Changing a nanobody against SdhE, round by round

The target is the FAD assembly factor SdhE from Hydrogenovibrio.

Target sequence: MYQLLTPTWQILTEELQRKALANACRRGNAETEVLLKPYVSQLKNEDERILFARLLEQEDQALFEWMMDEMQAPDEFRELIRNIRRHYLQVEGSF

Starting nanobody, numbered sequentially along the chain: DVQLQASGGGSVQAGGSLRLSCVASQNISSFIFVGWYRQVPGSQRERVALIFARRPQYAGSVEGRFTISRDNAKNSIYLQMNNLKPEDSAVYYCRALSEYDYWGQGTQVTVSS

Here is the predicted structure of the unmutated complex.
Amino acid sequence: MYQLLTPTWQILTEELQRKALANACRRGNAETEVLLKPYVSQLKNEDERILFARLLEQEDQALFEWMMDEMQAPDEFRELIRNIRRHYLQVEGSF
Amino acid sequence: DVQLQASGGGSVQAGGSLRLSCVASQNISSFIFVGWYRQVPGSQRERVALIFARRPQYAGSVEGRFTISRDNAKNSIYLQMNNLKPEDSAVYYCRALSEYDYWGQGTQVTVSS
């Protein structure tokens, strides 16, 4: 269980926020890390980084199930999950 | 649009083997995961085996007896089922997830004691 959106987050630079997000993608489930970590570079602004941080604060098993079926996720995360999967497919789908 | 066709089900005695096949109408190398699920009447579909991020995973009840594999050249996903038990009787569905979620029509497996 990660806590990313602490008072410390508010004083981090964009570079440090990205590093914190990348580190938080390392979880007990390697399958979710494979999908999540490449997406950090796609986050364009702080609102997107905050939403991604909120996703990363969720339970590992929930994230795994949501990556397999976004309709099980809260509405706020569904588009983000689709974008994460689409990005993964663009990187891996050229085989 | 992707279509999945499942086949290979049938009746077999306990201890026997079956091999399920699922043929995709398009290239399967770009799916996030591929897998097999099963459903007994009156129950929800349960995950049996999947390949996710190139790693196979199995339900505990089938681990060591079932093997999932894929053949990208044939656009096919397989489930080798060994040492079958009556509790393995179900309709088996293949699934592939890419941008969209695709399911096969199912194939019946019946294991008699």

Every structure and every effect on binding described here is predicted by computer, not measured.

Round 1 makes two changes to the binder, Phe33Tyr in CDR1 and Arg95Leu in CDR3. Both original residues meet the target's Met68, Phe33 by packing against it and Arg95 by hydrogen bonding to its backbone. The variant ranks lower than the starting design and cannot be placed reliably on the target. Leucine has no side-chain donor to replace arginine's, but either change could be responsible.

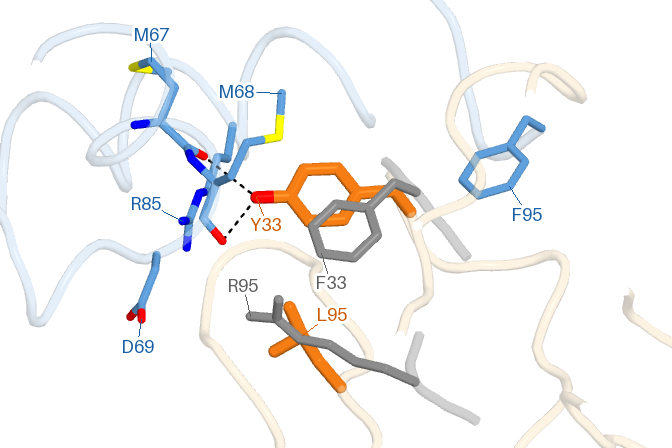
Phe33Tyr and Arg95Leu near the target's Met67, Met68 and Asp69, with old side chains gray, new ones orange and target residues blue. Here and below, any dashes link polar atoms that lie close in one sampled model; the discussion ignores those that don't recur across predictions.

Round 2 pairs Arg55Lys in CDR2 with Ser98Asp in CDR3. Arg55 only grazes the target's Glu31, and Ser98 its Leu89. Together the changes are predicted to diminish binding. No dependable pose emerges, and such slight original contacts do not explain why.

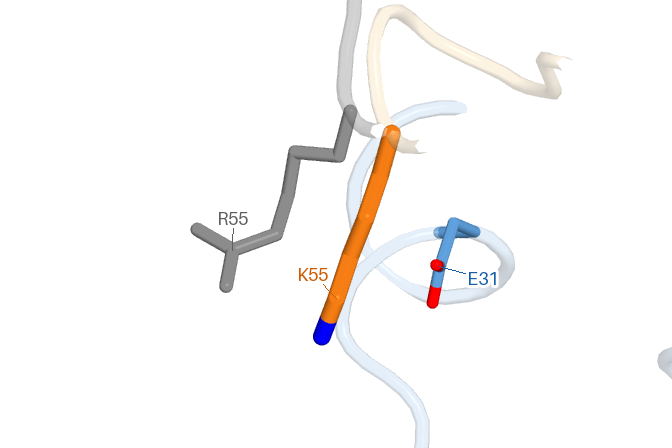
Arg55Lys beside the target's Glu31.

In round 3 the changes are Ile32Val in CDR1 and Glu99Pro in CDR3. Ile32 rests on the target's Arg85 and Leu89, while Glu99 just brushes Leu89. This combination is computed to be unfavorable, and its position on the target is uncertain. Proline may constrain the loop awkwardly, though its effect cannot be separated from valine's.

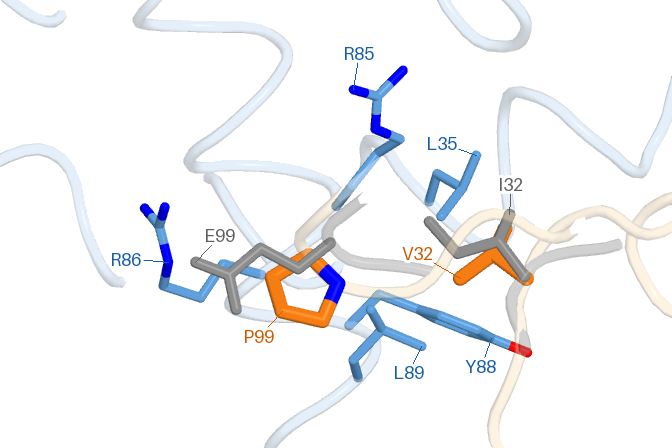
Ile32Val and Glu99Pro with the target's Arg85, Arg86, Tyr88 and Leu89.

Round 4 combines Ile32Val, again at the contact with the target's Arg85 and Leu89, with Leu50Ile in CDR2, where leucine hardly reaches the target's Met68. The pair is predicted to be tolerated, ranking about level with the running best, which stays in place. Val32 keeps both partners and adds the target's Leu35 and Tyr88, while Ile50 remains peripheral. Elsewhere, binder Ser29 and Arg54 reach the target's Ser94, and Arg55 forms a salt bridge with its Glu31, all without a net gain.

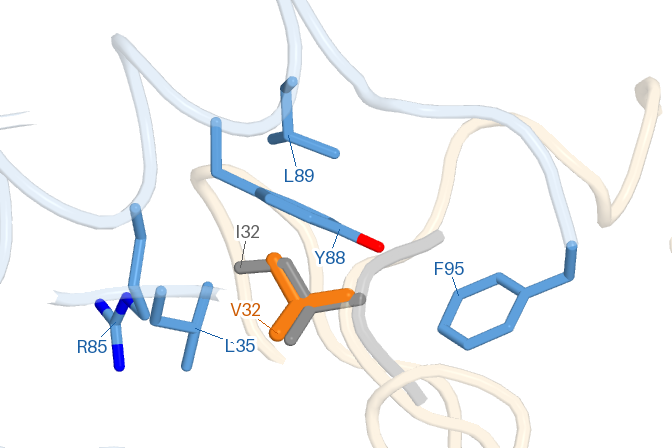
Ile32Val among the target's Leu35, Arg85, Tyr88 and Leu89.

Round 5 tries Ile32Glu with Arg95Leu, replacing the residue that packs on the target's Arg85 and Leu89 and the one that bonds to its Met68 backbone. The design ranks lower, with no trustworthy pose. A carboxylate probably suits that largely nonpolar patch poorly, and a hydrogen bond donor is gone too.

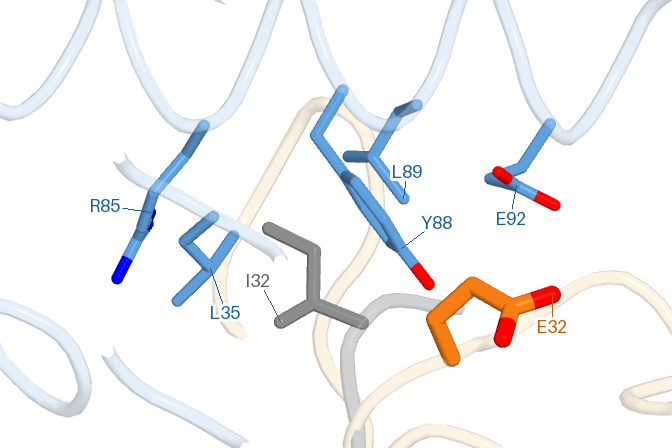
Ile32Glu near the target's Leu35, Arg85, Tyr88 and Leu89.

Round 6 changes two CDR2 residues, with Ala53Leu and Gln57Arg. Ala53 lies against the target's Glu31 and Val34, and Gln57 hydrogen bonds to Glu31 and packs on Phe64. The pair is predicted to boost binding greatly and becomes the running best. Leu53 extends to the target's Tyr88 and Phe95, and Arg57 turns the hydrogen bond into a salt bridge while retaining Phe64. Binder Ile32 also gains the target's Phe95, Phe52 gains Met67, and Arg54 bonds to the Ser94 backbone, although Arg47 leaves Met68. Fuller hydrophobic packing and complementary charge plausibly both contribute.

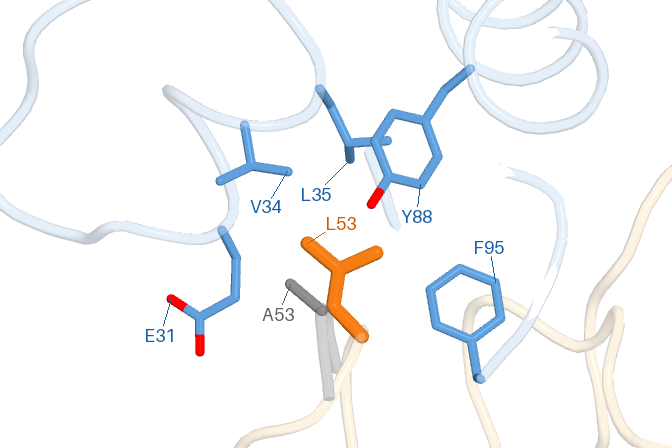
Ala53Leu with the target's Glu31, Val34, Tyr88 and Phe95.

Round 7 makes the single change Phe52Val in CDR2, where the ring now spans the target's Glu31, Leu35, Phe64, Met67 and Met68. This is expected to reduce affinity. Valine holds only Glu31 and Phe64, and seems too short to cover the hydrophobic surface.

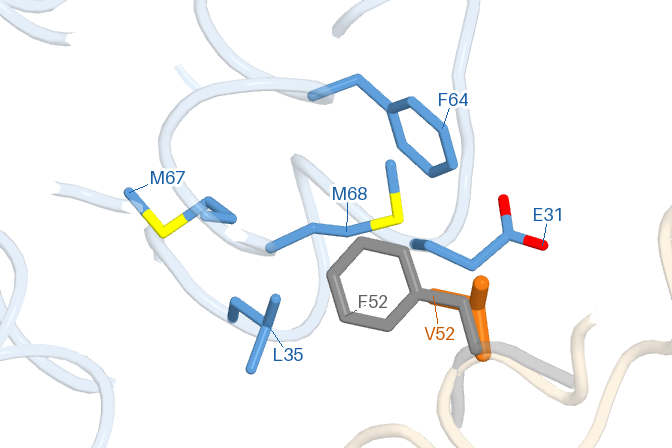
Phe52Val facing the target's Glu31, Leu35, Phe64, Met67 and Met68.

Round 8 puts Phe52Tyr at the same broad contact, along with Glu99Asp, where glutamate skims the target's Arg86 and Leu89. The result ranks below the running best. Asp99 stays just as marginal, but Tyr52 loses both target methionines. The hydroxyl may shift the ring off this nonpolar surface, though the second change leaves that unproven.

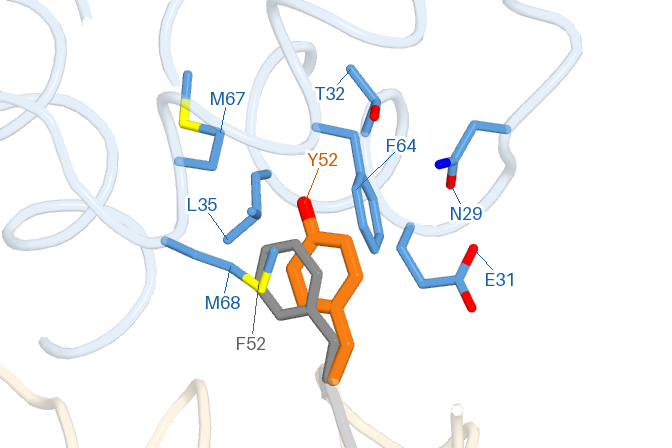
Phe52Tyr with the target's Glu31, Leu35, Phe64, Met67 and Met68.

In round 9, Arg57Asp reverses the charge of the residue that pairs with the target's Glu31 and leans on its Phe64. The change is predicted to be damaging. Asp57 keeps Phe64 but loses the salt bridge. Binder Ile32, Arg54 and Asn72 also let go of the target's Ser94 and Phe95, while Arg47 regains Met68. Since this change stands alone, it is good evidence that a positive side chain suits Glu31 better than a negative one.

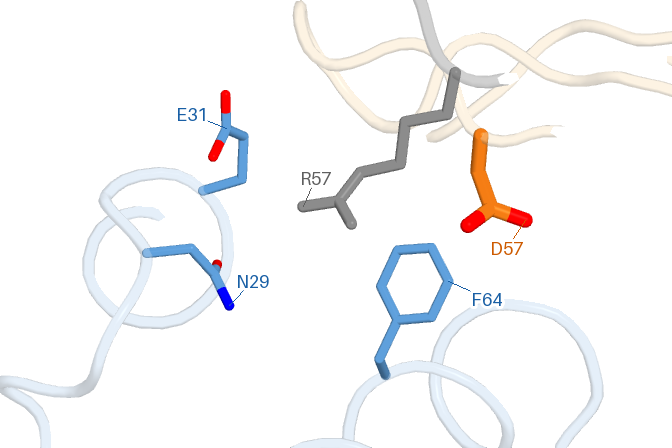
Arg57Asp beside the target's Glu31 and Phe64.

Round 10 brings Arg95Tyr and Ser98Met into CDR3. Arg95 supplies the hydrogen bond to the target's Met68 backbone, and Ser98 has only a glancing contact with its Leu89. The variant ranks far lower and has no reliable placement. Each replacement of Arg95 so far has ended without a clear pose, which suggests that its bond matters, but each came with a second change.

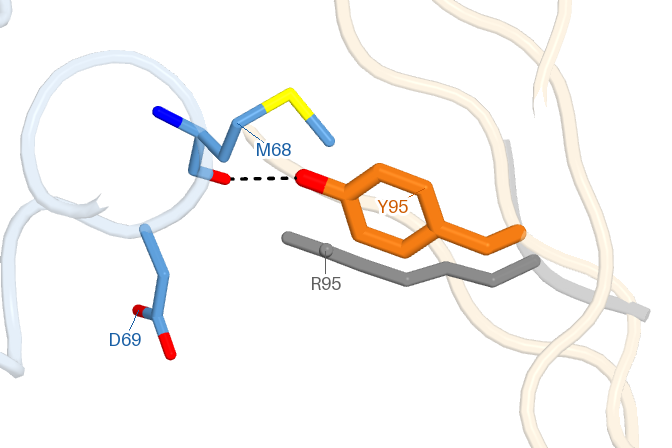
Arg95Tyr near the target's Met68 and Asp69.

Round 11 tests Ile32Val alone, with isoleucine now nestled among the target's Arg85, Tyr88, Leu89 and Phe95. It is computed to be unfavorable. Valine retains only Leu89 and Phe95. The same change was tolerated alongside Leu50Ile in round 4, before CDR2 carried Leu53 and Arg57, so the value of isoleucine's extra carbon appears to depend on its surroundings.

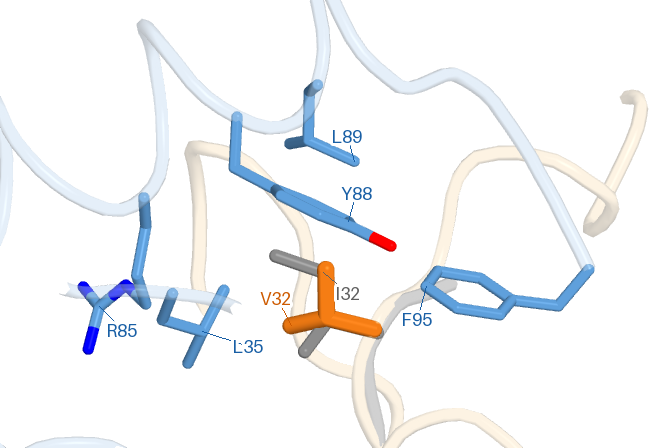
Ile32Val with the target's Arg85, Tyr88, Leu89 and Phe95.

Round 12 is Phe33Leu, at the CDR1 position that packs against the target's Met68. The change is predicted to be advantageous and is carried forward. Leu33 still meets Met68, and the new contacts arise in CDR3. The backbones of binder Ser98 and Glu99 hydrogen bond to the target's Arg85, and Glu99 packs on its Arg82. Perhaps the smaller side chain lets that loop settle closer.

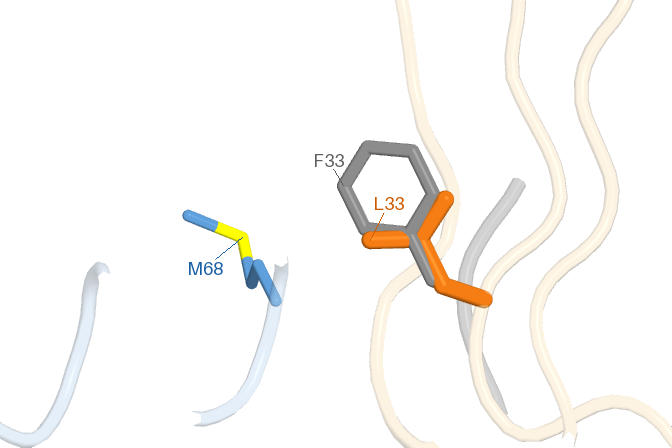
Phe33Leu against the target's Met68.

Round 13 introduces Ser29Asn in CDR1 and Leu53Asn in CDR2. Ser29 shares a backbone-to-backbone hydrogen bond with the target's Phe95, and Leu53 sits among its Glu31, Leu35, Tyr88 and Phe95. Affinity is expected to fall sharply. Asn29 keeps its bond and adds one to the target's Ser94. Asn53 bonds to the Glu31 backbone and touches Val34 and Phe95, but gives up Leu35 and Tyr88. Binder Asn72 and Ser98 lose their hydrogen bonds, and Glu99 leaves the target's Arg82. The new polar contacts seem a poor exchange for these and for the hydrophobic packing.

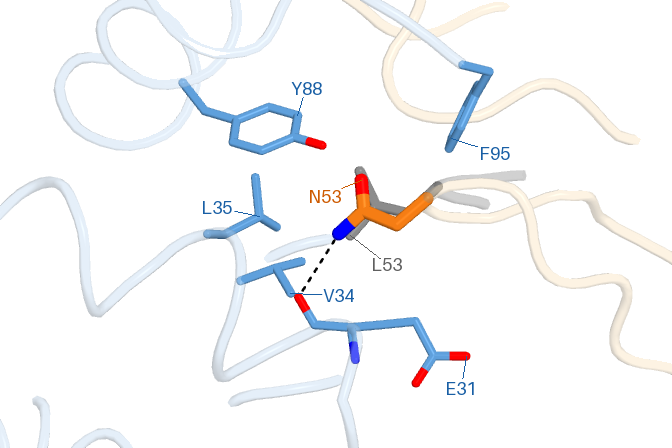
Leu53Asn among the target's Glu31, Val34, Leu35, Tyr88 and Phe95.

Round 14 joins Phe52Leu to Glu99Gln. Phe52 covers the target's Glu31, Leu35, Phe64 and Met68. Glu99 packs on its Arg82 and Arg86, forms a salt bridge with Arg86, and bonds through its backbone to Arg85. The pair is predicted to be very damaging. The pose shifts, Leu52 reaches only Phe64 and Met68, and neutral Gln99 keeps its other contacts but not the salt bridge. Binder Ser29 and Ile32 come away from the target's Phe95, and Leu33 from Met68. The lost ring and the lost charge could each be at fault.

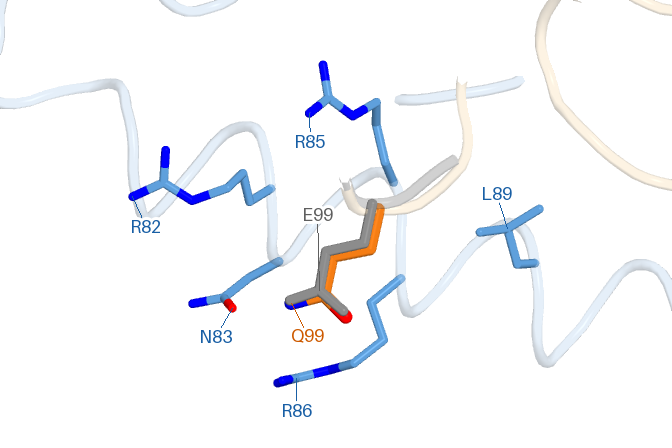
Glu99Gln beside the target's Arg82, Arg85 and Arg86.

In round 15, Leu33Tyr replaces a contact with the target's Met68, and Arg57Ile replaces the residue that engages its Glu31 and Phe64. The design ranks far below the running best, and no credible pose is found. Isoleucine cannot pair with Glu31, and tyrosine may crowd position 33, but their shares are unknown.

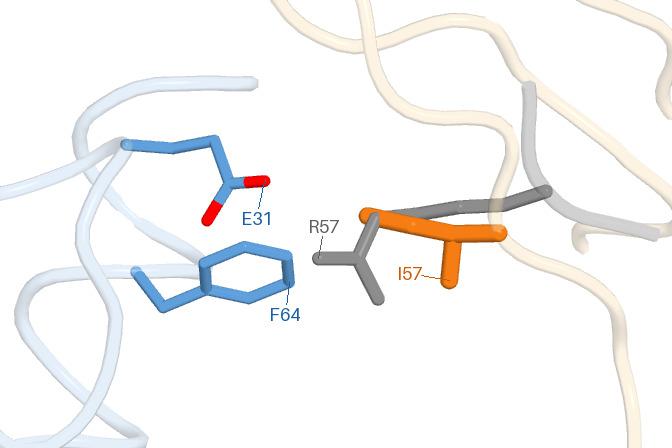
Arg57Ile next to the target's Glu31 and Phe64.

Round 16 makes Leu50Tyr and Ser98Thr. Leu50 scarcely contacts the target's Met68, and Ser98 bonds through its backbone to the target's Arg85. The combination is expected to enhance affinity and becomes the running best. Tyr50 packs properly on Met68, while Thr98 preserves the backbone bond. The ring's longer reach is a likely explanation, although neither change is tested alone.

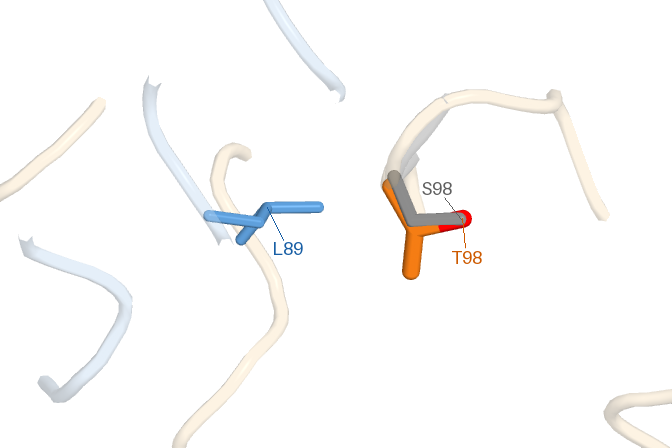
Ser98Thr near the target's Leu89.

Round 17 takes Ser29Asn by itself, at the backbone hydrogen bond to the target's Phe95. It is predicted to diminish binding. Asn29 loses the bond and only brushes Phe95. Binder Ile32 moves from that residue toward Leu35, Leu53 also loses it, and Phe52 loses Met67. Asparagine kept the bond in round 13, so it is not strictly incompatible, but here it seems to unsettle the packing around the target's C-terminus.

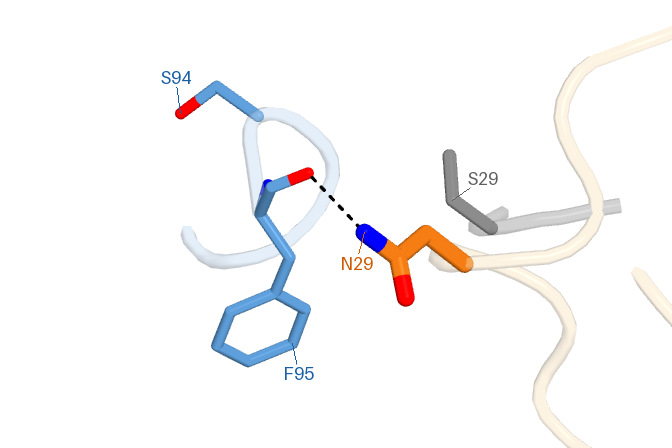
Ser29Asn beside the target's Ser94 and Phe95.

Round 18 combines Phe52Met with Arg57Val. Phe52 lies across the target's Glu31, Leu35, Phe64, Met67 and Met68, and Arg57 holds the Glu31 salt bridge and touches Phe64. The outcome is computed to be strongly unfavorable. Met52 misses Phe64 and Met67, and Val57 makes no stable contact. Binder Ser29 and Ile32 lose the target's Phe95, though Ile32 picks up Leu35, and Tyr50 loses Met68. Giving up two CDR2 anchors at once probably loosens their neighbors as well.

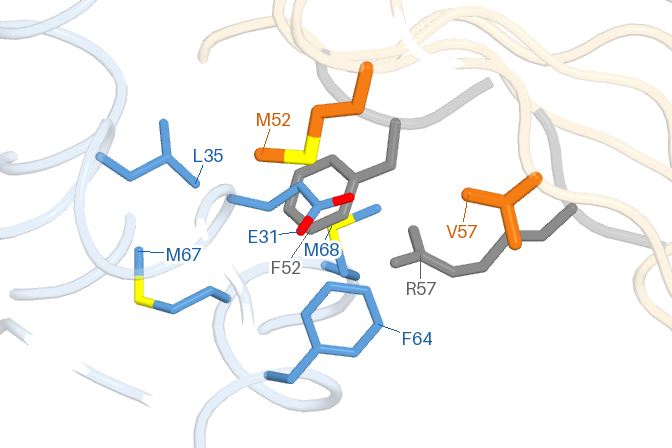
Phe52Met and Arg57Val with the target's Glu31, Leu35, Phe64, Met67 and Met68.

The best design overall comes from round 16 and carries Phe33Leu, Leu50Tyr, Ala53Leu, Gln57Arg and Ser98Thr. It ranks far higher than the start, and its interface is predicted with confidence.

Final sequence: DVQLQASGGGSVQAGGSLRLSCVASQNISSFILVGWYRQVPGSQRERVAYIFLRRPRYAGSVEGRFTISRDNAKNSIYLQMNNLKPEDSAVYYCRALTEYDYWGQGTQVTVSS

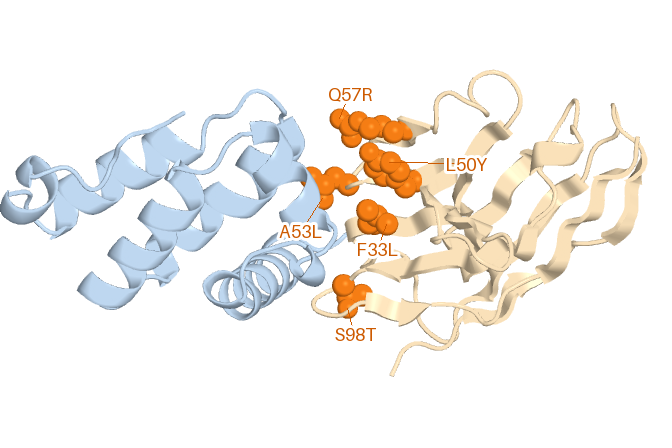
The whole final complex, with the target pale blue, the binder pale orange and the side chains that differ from the start as orange spheres.

Against SdhE, the predictions favor well-fitted hydrophobic side chains over the target's Leu35, Phe64, Met67, Met68, Tyr88 and Phe95. In the binder that means phenylalanine at 52, which no replacement matched, leucine at 53 and isoleucine at 32. Around the target's Met68, they prefer leucine to phenylalanine at binder position 33, with tyrosine at 50 and Leu97 alongside.

They also favor complementary charges, with binder Arg57 opposite the target's Glu31, Arg47 opposite Glu65 and Glu99 opposite Arg86, though only position 57 is changed in isolation. Hydrogen bonds involving the backbone complete the interface: binder Ser29, Arg54 and Asn72 hold the target's Ser94 and Phe95, Arg95 holds Met68, and Thr98 and Glu99 hold Arg85. The predictions argue against shrinking position 52 or 32, placing an acid at 57 or putting asparagine at 29. On the weaker evidence of paired changes, they also discourage polar residues at 32 or 53, tyrosine at 33, uncharged residues at 57 or 99, and any loss of Arg95.